Interviewer: What is the target, and where is its site?

Designer: It is a DUF1659 domain-containing protein from Tetragenococcus. The site spans a largely hydrophobic helix, neighbouring strands and their loops. The structures are models, so every binding effect is a prediction.

Interviewer: We start with an antibody Fv, its heavy chain (HC) and light chain (LC) each numbered sequentially.

Target: MKNLENTKLTVELSQPGEDKTIKKNFNDVISEPNEAAVLALGETMANLAPAENELALVTEKVEYSHVQDAEEIVE

Starting design: VH: QVQLVQSGAEVKKPGASVKVSCKASGYTSTNAFMHWVRQAPGQGLEWMGETFLDYGILTYNEKFKGKATMTRDTSTSTAYMELSSLRSEDTAVYYCTIIIYGPEMSSYWGQGTLVTVSS VL: DIVMTQTPLSLSVTPGQPASISCRSSQSVQLFEGVQMLEWYLQKPGQSPKLLIYKGSNRASGVPDRFSGSGSGTDFTLKISRVEAEDVGVYYCFQDLESPATFGQGTKLEIK

Co-folded model of the target and the binder:
């Protein structure tokens, strides 16, 4: 049995002239968001600053477990 | 004008479930997040989770996974939070709130819904 | 989880006097330079919370200029330059940088 355990979204933001991206994490996302939703999330975070920040990318990390199908609870 | 109107108070027995509604009107922004916050009697505020409203991205506080289920009906502009397997510790006022993110931020709160769990 | 610690937890102030409330986070709440994911809320007796300060130092719309927020990273302060009777309630700091978002324990302000 395959179980969805966790989805994590990491929004990466860049500023002109900066080498490192800034990361904002959304842990424990329940659903499988579509690409439009994920990119809209990223743009919303980019627009938090009065200065111009840009969305570099959003990383989606999905964790599944594979559990053996058992007919009973074993003690 | 953004307004959030929540369903009325509920009295429940342990083991039951309850579904709190939050009808949102007056917002037009696509960068709105709805948060659910609880406040036990005489206690502080506790964050339960959030929904990116127009896009449906749901993030839960791990403490409330399996206890709380947040849903929405976009046709009625109504969000819901269902609490299952209620215990006396779930007695609290439950708030919905919308935060609009941007260069300027704004916040709007529902009036709160008291859920009382007692034998 | 980022723990938000407020001091004092209770404050009794004569009308017209200043008040200061500290909020300390266990980790930085800075998203990037100039953006602190920290808010201050006031919950007046019998009411829902209302936003006072966002991004550490910006007054929300309609908030009197006697309220000011300052700080960055892990140390934040809410100041009221001249306390009025209508300022009674519980003040909460709130971080929304990292999930779960978290509130401080609250600071109850009373008039003496």
């Amino acid at each position: 049995m395959k179980n969805l355990e966790n989805t994590k979204l990491t929004v990466e933001l860049s500023q002109p002239g900066e080498d490192k991206t800034i990361k904002k994490n959304f842990n424990d996302v329940i659903s499988e968001p579509n690409e439009a939703a994920v990119l809209a999330l990223g743009e919303t975070m980019a627009n938090l600053a009065p200065a111009e920040n840009e969305l570099a990318l959003v990383t989606e990390k999905v964790e599944y477990s594979h559990v053996q199908d058992a007919e009973e609870i074993v003690e | 004008q953004v307004q959030l109107v929540q369903s009325g108070a509920e009295v429940k027995k342990p083991g039951a479930s309850v579904k709190v509604s939050c009808k949102a009107s007056g917002y037009t922004s696509t960068n709105a997040f709805m948060h659910w916050v609880r406040q036990a009697p005489g206690q502080g505020l506790e964050w339960m989770g959030e929904t990116f409203l127009d896009y449906g991205i749901l993030t839960y506080n791990e403490k409330f996974k399996g206890k709380a289920t947040m849903t929405r009906d976009t046709s009625t502009s109504t969000a819901y939070m269902e609490l299952s397997s209620l215990r006396s510790e779930d007695t609290a006022v439950y708030y919905c709130t919308i935060i609009i993110y941007g260069p300027e931020m704004s916040s709007y709160w529902g009036q709160g819904t008291l859920v009382t769990v007692s034998s | 989880d980022i723990v938000m610690t407020q001091t004092p937890l209770s404050l009794s102030v004569t009308p017209g006097q200043p008040a200061s409330i500290s909020c300390r986070s266990s980790q930085s709440v800075q998203l990037f330079e100039g953006v602190q994911m920290l808010e201050w809320y006031l919950q007046k007796p019998g009411q829902s919370p209302k936003l006072l300060i966002y991004k550490g130092s910006n007054r929300a719309s309609g908030v009197p200029d006697r309220f000011s927020g300052s700080g960055s990273g892990t140390d934040f302060t809410l100041k009221i330059s001249r306390v009025e009777a209508e300022d009674v309630g519980v003040y909460y700091c709130f971080q929304d940088l990292e999930s779960p978002a978290t509130f401080g324990q609250g600071t109850k302000l009373e008039i003496k």

That design is our initial reference. Give me a call on LC L31G with LC D96E: keep, cut or indifferent?

Designer: Cut; predicted binding worsens. LC L31 rests against target K24, and the LC D96 backbone hydrogen-bonds to it. The candidate has no reliable placement, so contacts cannot tell us which change hurts.

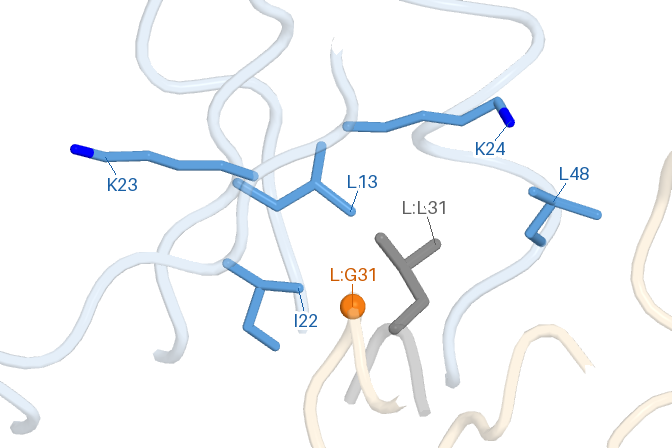
LC L31G near target I22, K24 and L48, with the old side chain gray, the new orange and the target blue. Here and below, any dashes link polar atoms that lie close in one sampled model; the discussion ignores those that don't recur across predictions.

Interviewer: Is LC E33P a weaker or stronger partner?

Designer: Apparently neither, in the model. Neither side chain touches the target consistently. HC L58 loses its packing against target I30, at no evident cost.

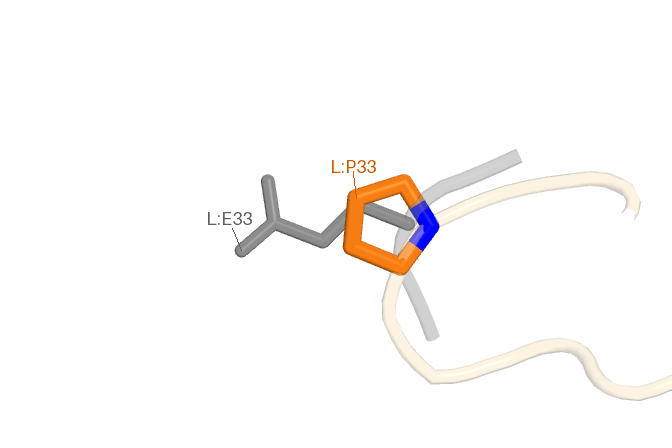
LC E33P, with no target residue close enough to draw.

Interviewer: Is LC D96N an upgrade?

Designer: No, it's a predicted sideways move. The hydrogen bond to target K24 survives, presumably because it uses the binder's backbone and needs no side-chain charge.

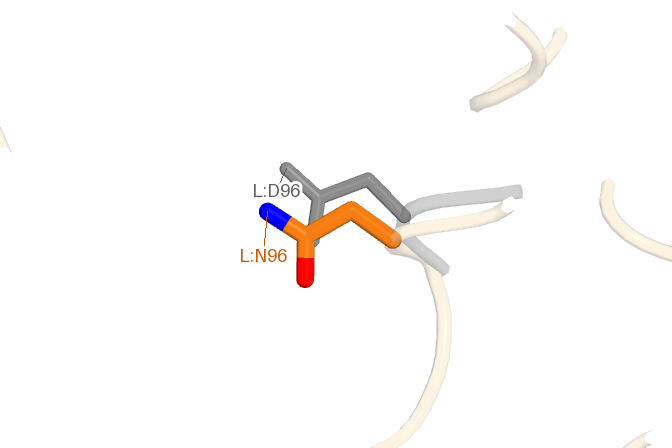
LC D96N, with no target residue within drawing range.

Interviewer: Claim: HC E50D binds better than the reference. Agree or disagree?

Designer: Disagree; it's computed to be about equal. The glutamate only grazes target F26, so shortening it probably sacrifices little. HC F33 also slips off target M45.

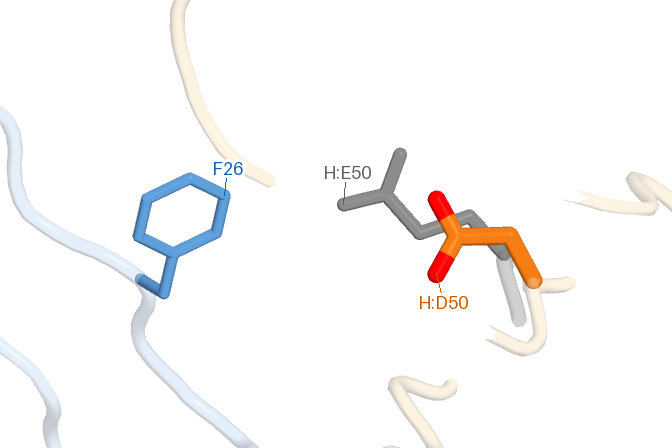
HC E50D beside target F26.

Interviewer: Your call on HC A32G, HC S106K and LC D96N?

Designer: Indifferent; predicted binding is flat. Neither HC position engages the target steadily, before or after. LC N96 keeps its backbone bond, while LC V35 leaves target L48.

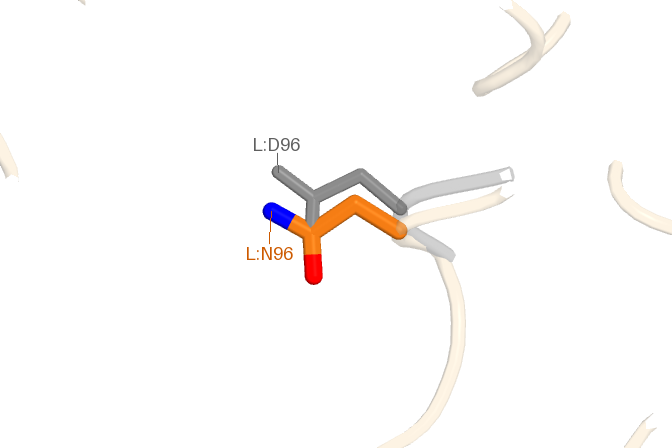
LC D96N, with no target residue near enough to show.

Interviewer: Weaker or stronger with HC F52P, Y55W and L58K?

Designer: Far weaker, the prediction suggests. In the reference, the HC F52 and Y55 rings cover the target helix around A40, while HC L58 pairs backbones with target I30. The candidate finds no dependable pose. Proline could distort the loop, but no change is isolated.

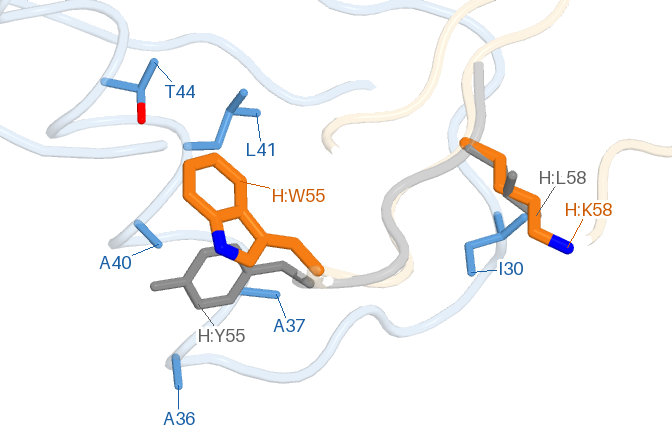
HC Y55W and L58K near target I30, A37, A40 and L41.

Interviewer: Are LC L31W, F32G and D96N together an upgrade?

Designer: Yes, a predicted upgrade, and the new reference. Where leucine meets only target K24, tryptophan nestles among target V11, L13, I22, K23, K24, M45, L48 and A49, and hydrogen-bonds to the M45 backbone. That suits a large ring with an NH donor. LC F32G gives up packing against target L13, I22, A49 and N53, perhaps making room. LC D96N keeps its bond and is neutral alone, so I suspect the other pair, but cannot divide the credit.

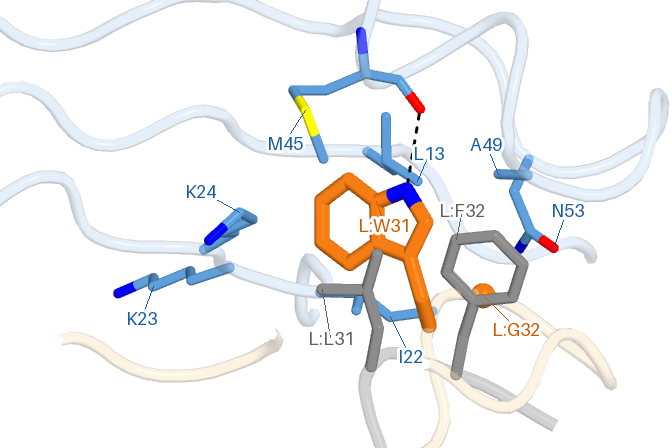
LC L31W and F32G among target L13, I22, K24, M45 and A49.

Interviewer: Claim: LC S99T improves on that reference. Agree?

Designer: Agree; it's predicted to bind far better and becomes the reference. Serine contacts only target N27. Threonine hydrogen-bonds there too, adding a backbone-to-backbone bond with target N25 and packing against F26. Its branched side chain favors extended backbones, which may help it align with the strand. HC T59 also shifts from target N27 toward D28 and V29.

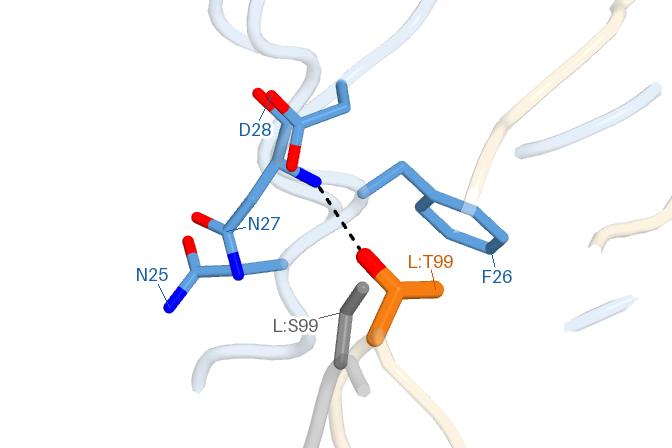
LC S99T alongside target N25, F26, N27 and D28.

Interviewer: Keep or cut HC F52W, HC I57L and LC K55V?

Designer: Cut; predicted binding worsens sharply. HC W52 adds target T44, but HC L57 loses target A37. LC V55 gives up both the lysine's packing against target L48 and its hydrogen bond to that backbone, which valine's side chain cannot make. Backbone bonds from HC G56 and L58 to target S31 also vanish. Any of these losses could matter.

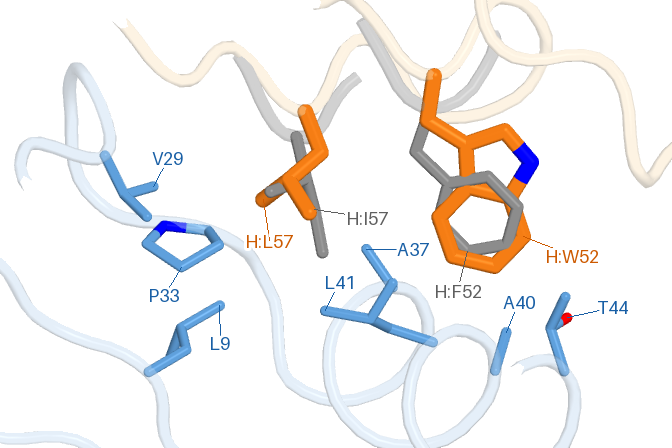
HC I57L and F52W facing target V29, P33, A37, L41 and T44.

Interviewer: Is HC G56D weaker or stronger?

Designer: Neither, going by the model. Both residues bond to target S31 through their backbone, so the added side chain seems incidental.

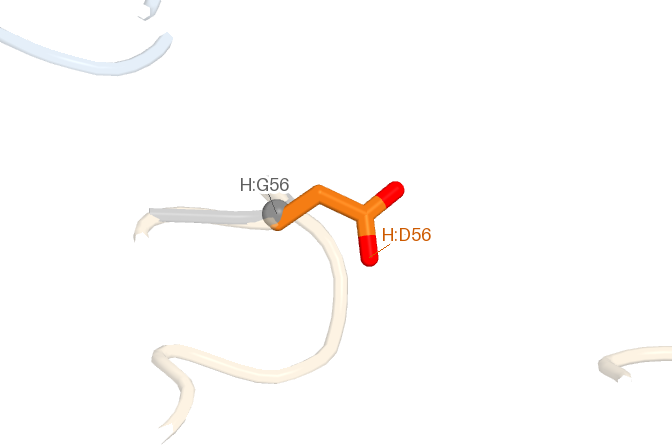
HC G56D, with no target residue close enough to appear.

Interviewer: Is HC G102T with LC E33P an upgrade?

Designer: Yes, a computed upgrade, and both enter the reference. HC T102 brushes target L48, which the glycine does not, and HC M105 now settles against that leucine. LC P33 skims target P50, E52 and N53 as glutamate does, but removes a negative charge near E52. The proline is neutral on the starting design, yet the background now differs, so either change may contribute.

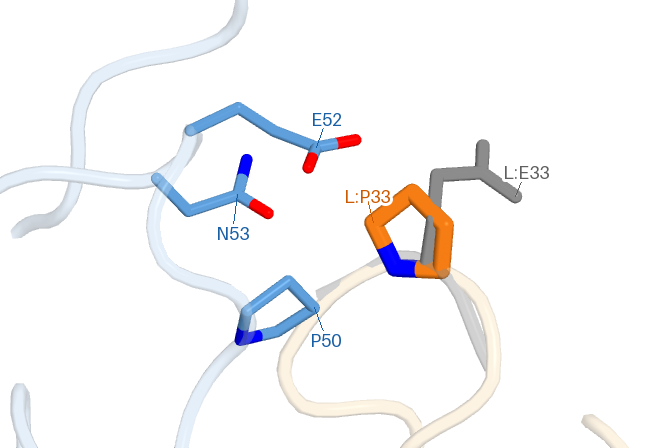
LC E33P near target P50, E52 and N53.

Interviewer: Claim: HC Y55D, HC Y101N and LC N96S make a better binder. Agree?

Designer: Disagree; the prediction is far worse. HC D55 keeps target A37 but loses A40, and HC N101 keeps target L48 but loses M45. LC S96 retains the backbone bond. Small polar groups probably cover this greasy helix poorly, though the changes come together.

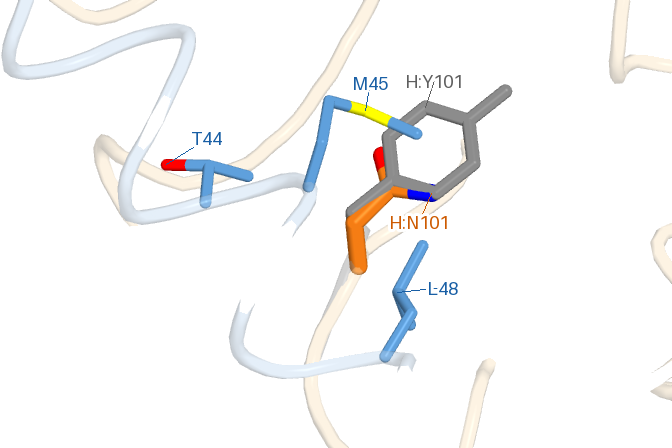
HC Y101N beside target T44, M45 and L48.

Interviewer: Your call on HC Y55F with HC T102K?

Designer: Cut; predicted binding drops a long way. Phenylalanine preserves the contacts with target A37 and A40. Lysine loses threonine's light touch on target L48, and HC M105 comes away too. Disturbing that loop is a plausible cause, but I cannot rule out the missing tyrosine hydroxyl.

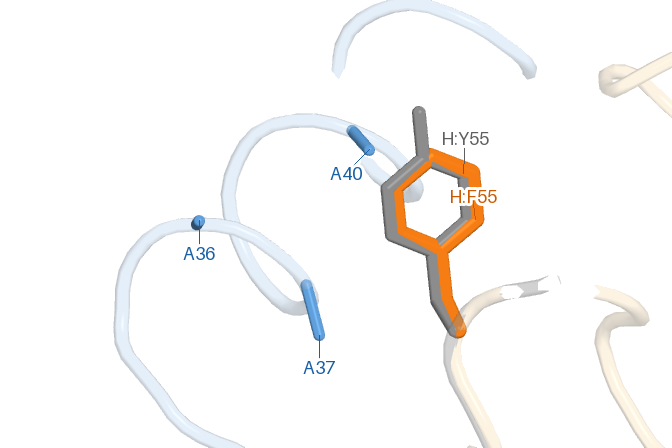
HC Y55F against target A36, A37 and A40.

Interviewer: Weaker or stronger with HC L58Y and Y101V?

Designer: Much weaker, it appears from the model. HC Y58 keeps the backbone pairing with target I30 but loses the packing there and the bond to S31. HC V101 trades target M45 for T44, and HC F33 leaves M45 too. Poorer coverage of those hydrophobic residues may explain it.

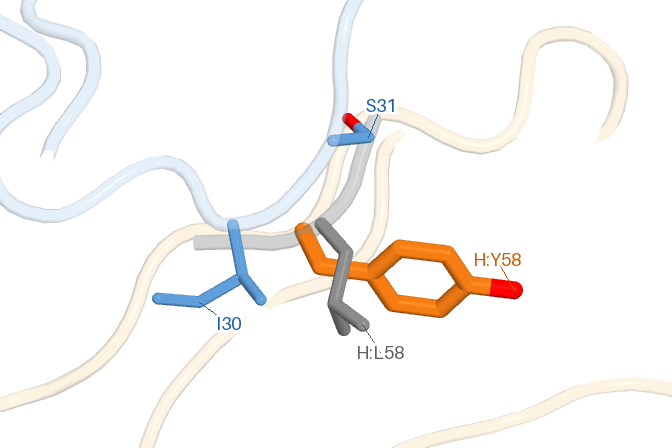
HC L58Y next to target I30 and S31.

Interviewer: Are HC Y55S, HC T59Y and LC T99Q an upgrade?

Designer: No, they're a large predicted downgrade. HC Y59 adds target F26, but HC S55 loses target A40. LC Q99 still reaches target F26 and N27 but drops the backbone pairing with N25, and HC Y60 loses its own with target D28. Weakened backbone pairing could be responsible, as could the missing HC Y55 ring.

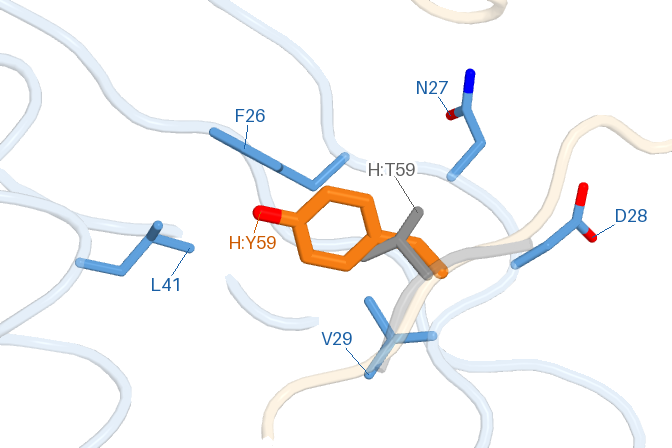
HC T59Y near target F26, N27, D28 and V29.

Interviewer: Which design comes out best overall?

Designer: The one carrying HC G102T and LC L31W, F32G, E33P, D96N and S99T. It is predicted to bind far better than the start, with a confidently modelled interface.

Final design: VH: QVQLVQSGAEVKKPGASVKVSCKASGYTSTNAFMHWVRQAPGQGLEWMGETFLDYGILTYNEKFKGKATMTRDTSTSTAYMELSSLRSEDTAVYYCTIIIYTPEMSSYWGQGTLVTVSS VL: DIVMTQTPLSLSVTPGQPASISCRSSQSVQWGPGVQMLEWYLQKPGQSPKLLIYKGSNRASGVPDRFSGSGSGTDFTLKISRVEAEDVGVYYCFQNLETPATFGQGTKLEIK

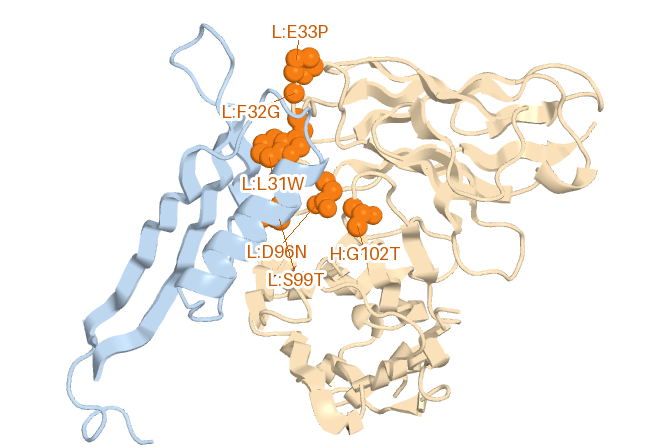
The final complex, with the target pale blue, the binder pale orange and changed side chains as orange spheres.

Interviewer: So what does this target want from a binder?

Designer: The predictions favor hydrophobic cover for the helix and backbone pairing along the adjoining strand and loop. That means tryptophan at LC 31, beside glycine at LC 32, filling the space between helix and strands. Threonine at LC 99 has the clearest individual support, working alongside the backbone bonds of HC L58 and Y60.

The best model also keeps aromatics at HC 33, 52, 55 and 101, isoleucine at HC 57, and HC M105 and LC K55 against target L48. HC 56 and LC 96 bond through their backbones and tolerate some substitution. Avoid combinations that shrink the helix-facing rings, loosen the hold on target M45 and L48, or break the backbone pairing, remembering that those warnings come from grouped changes.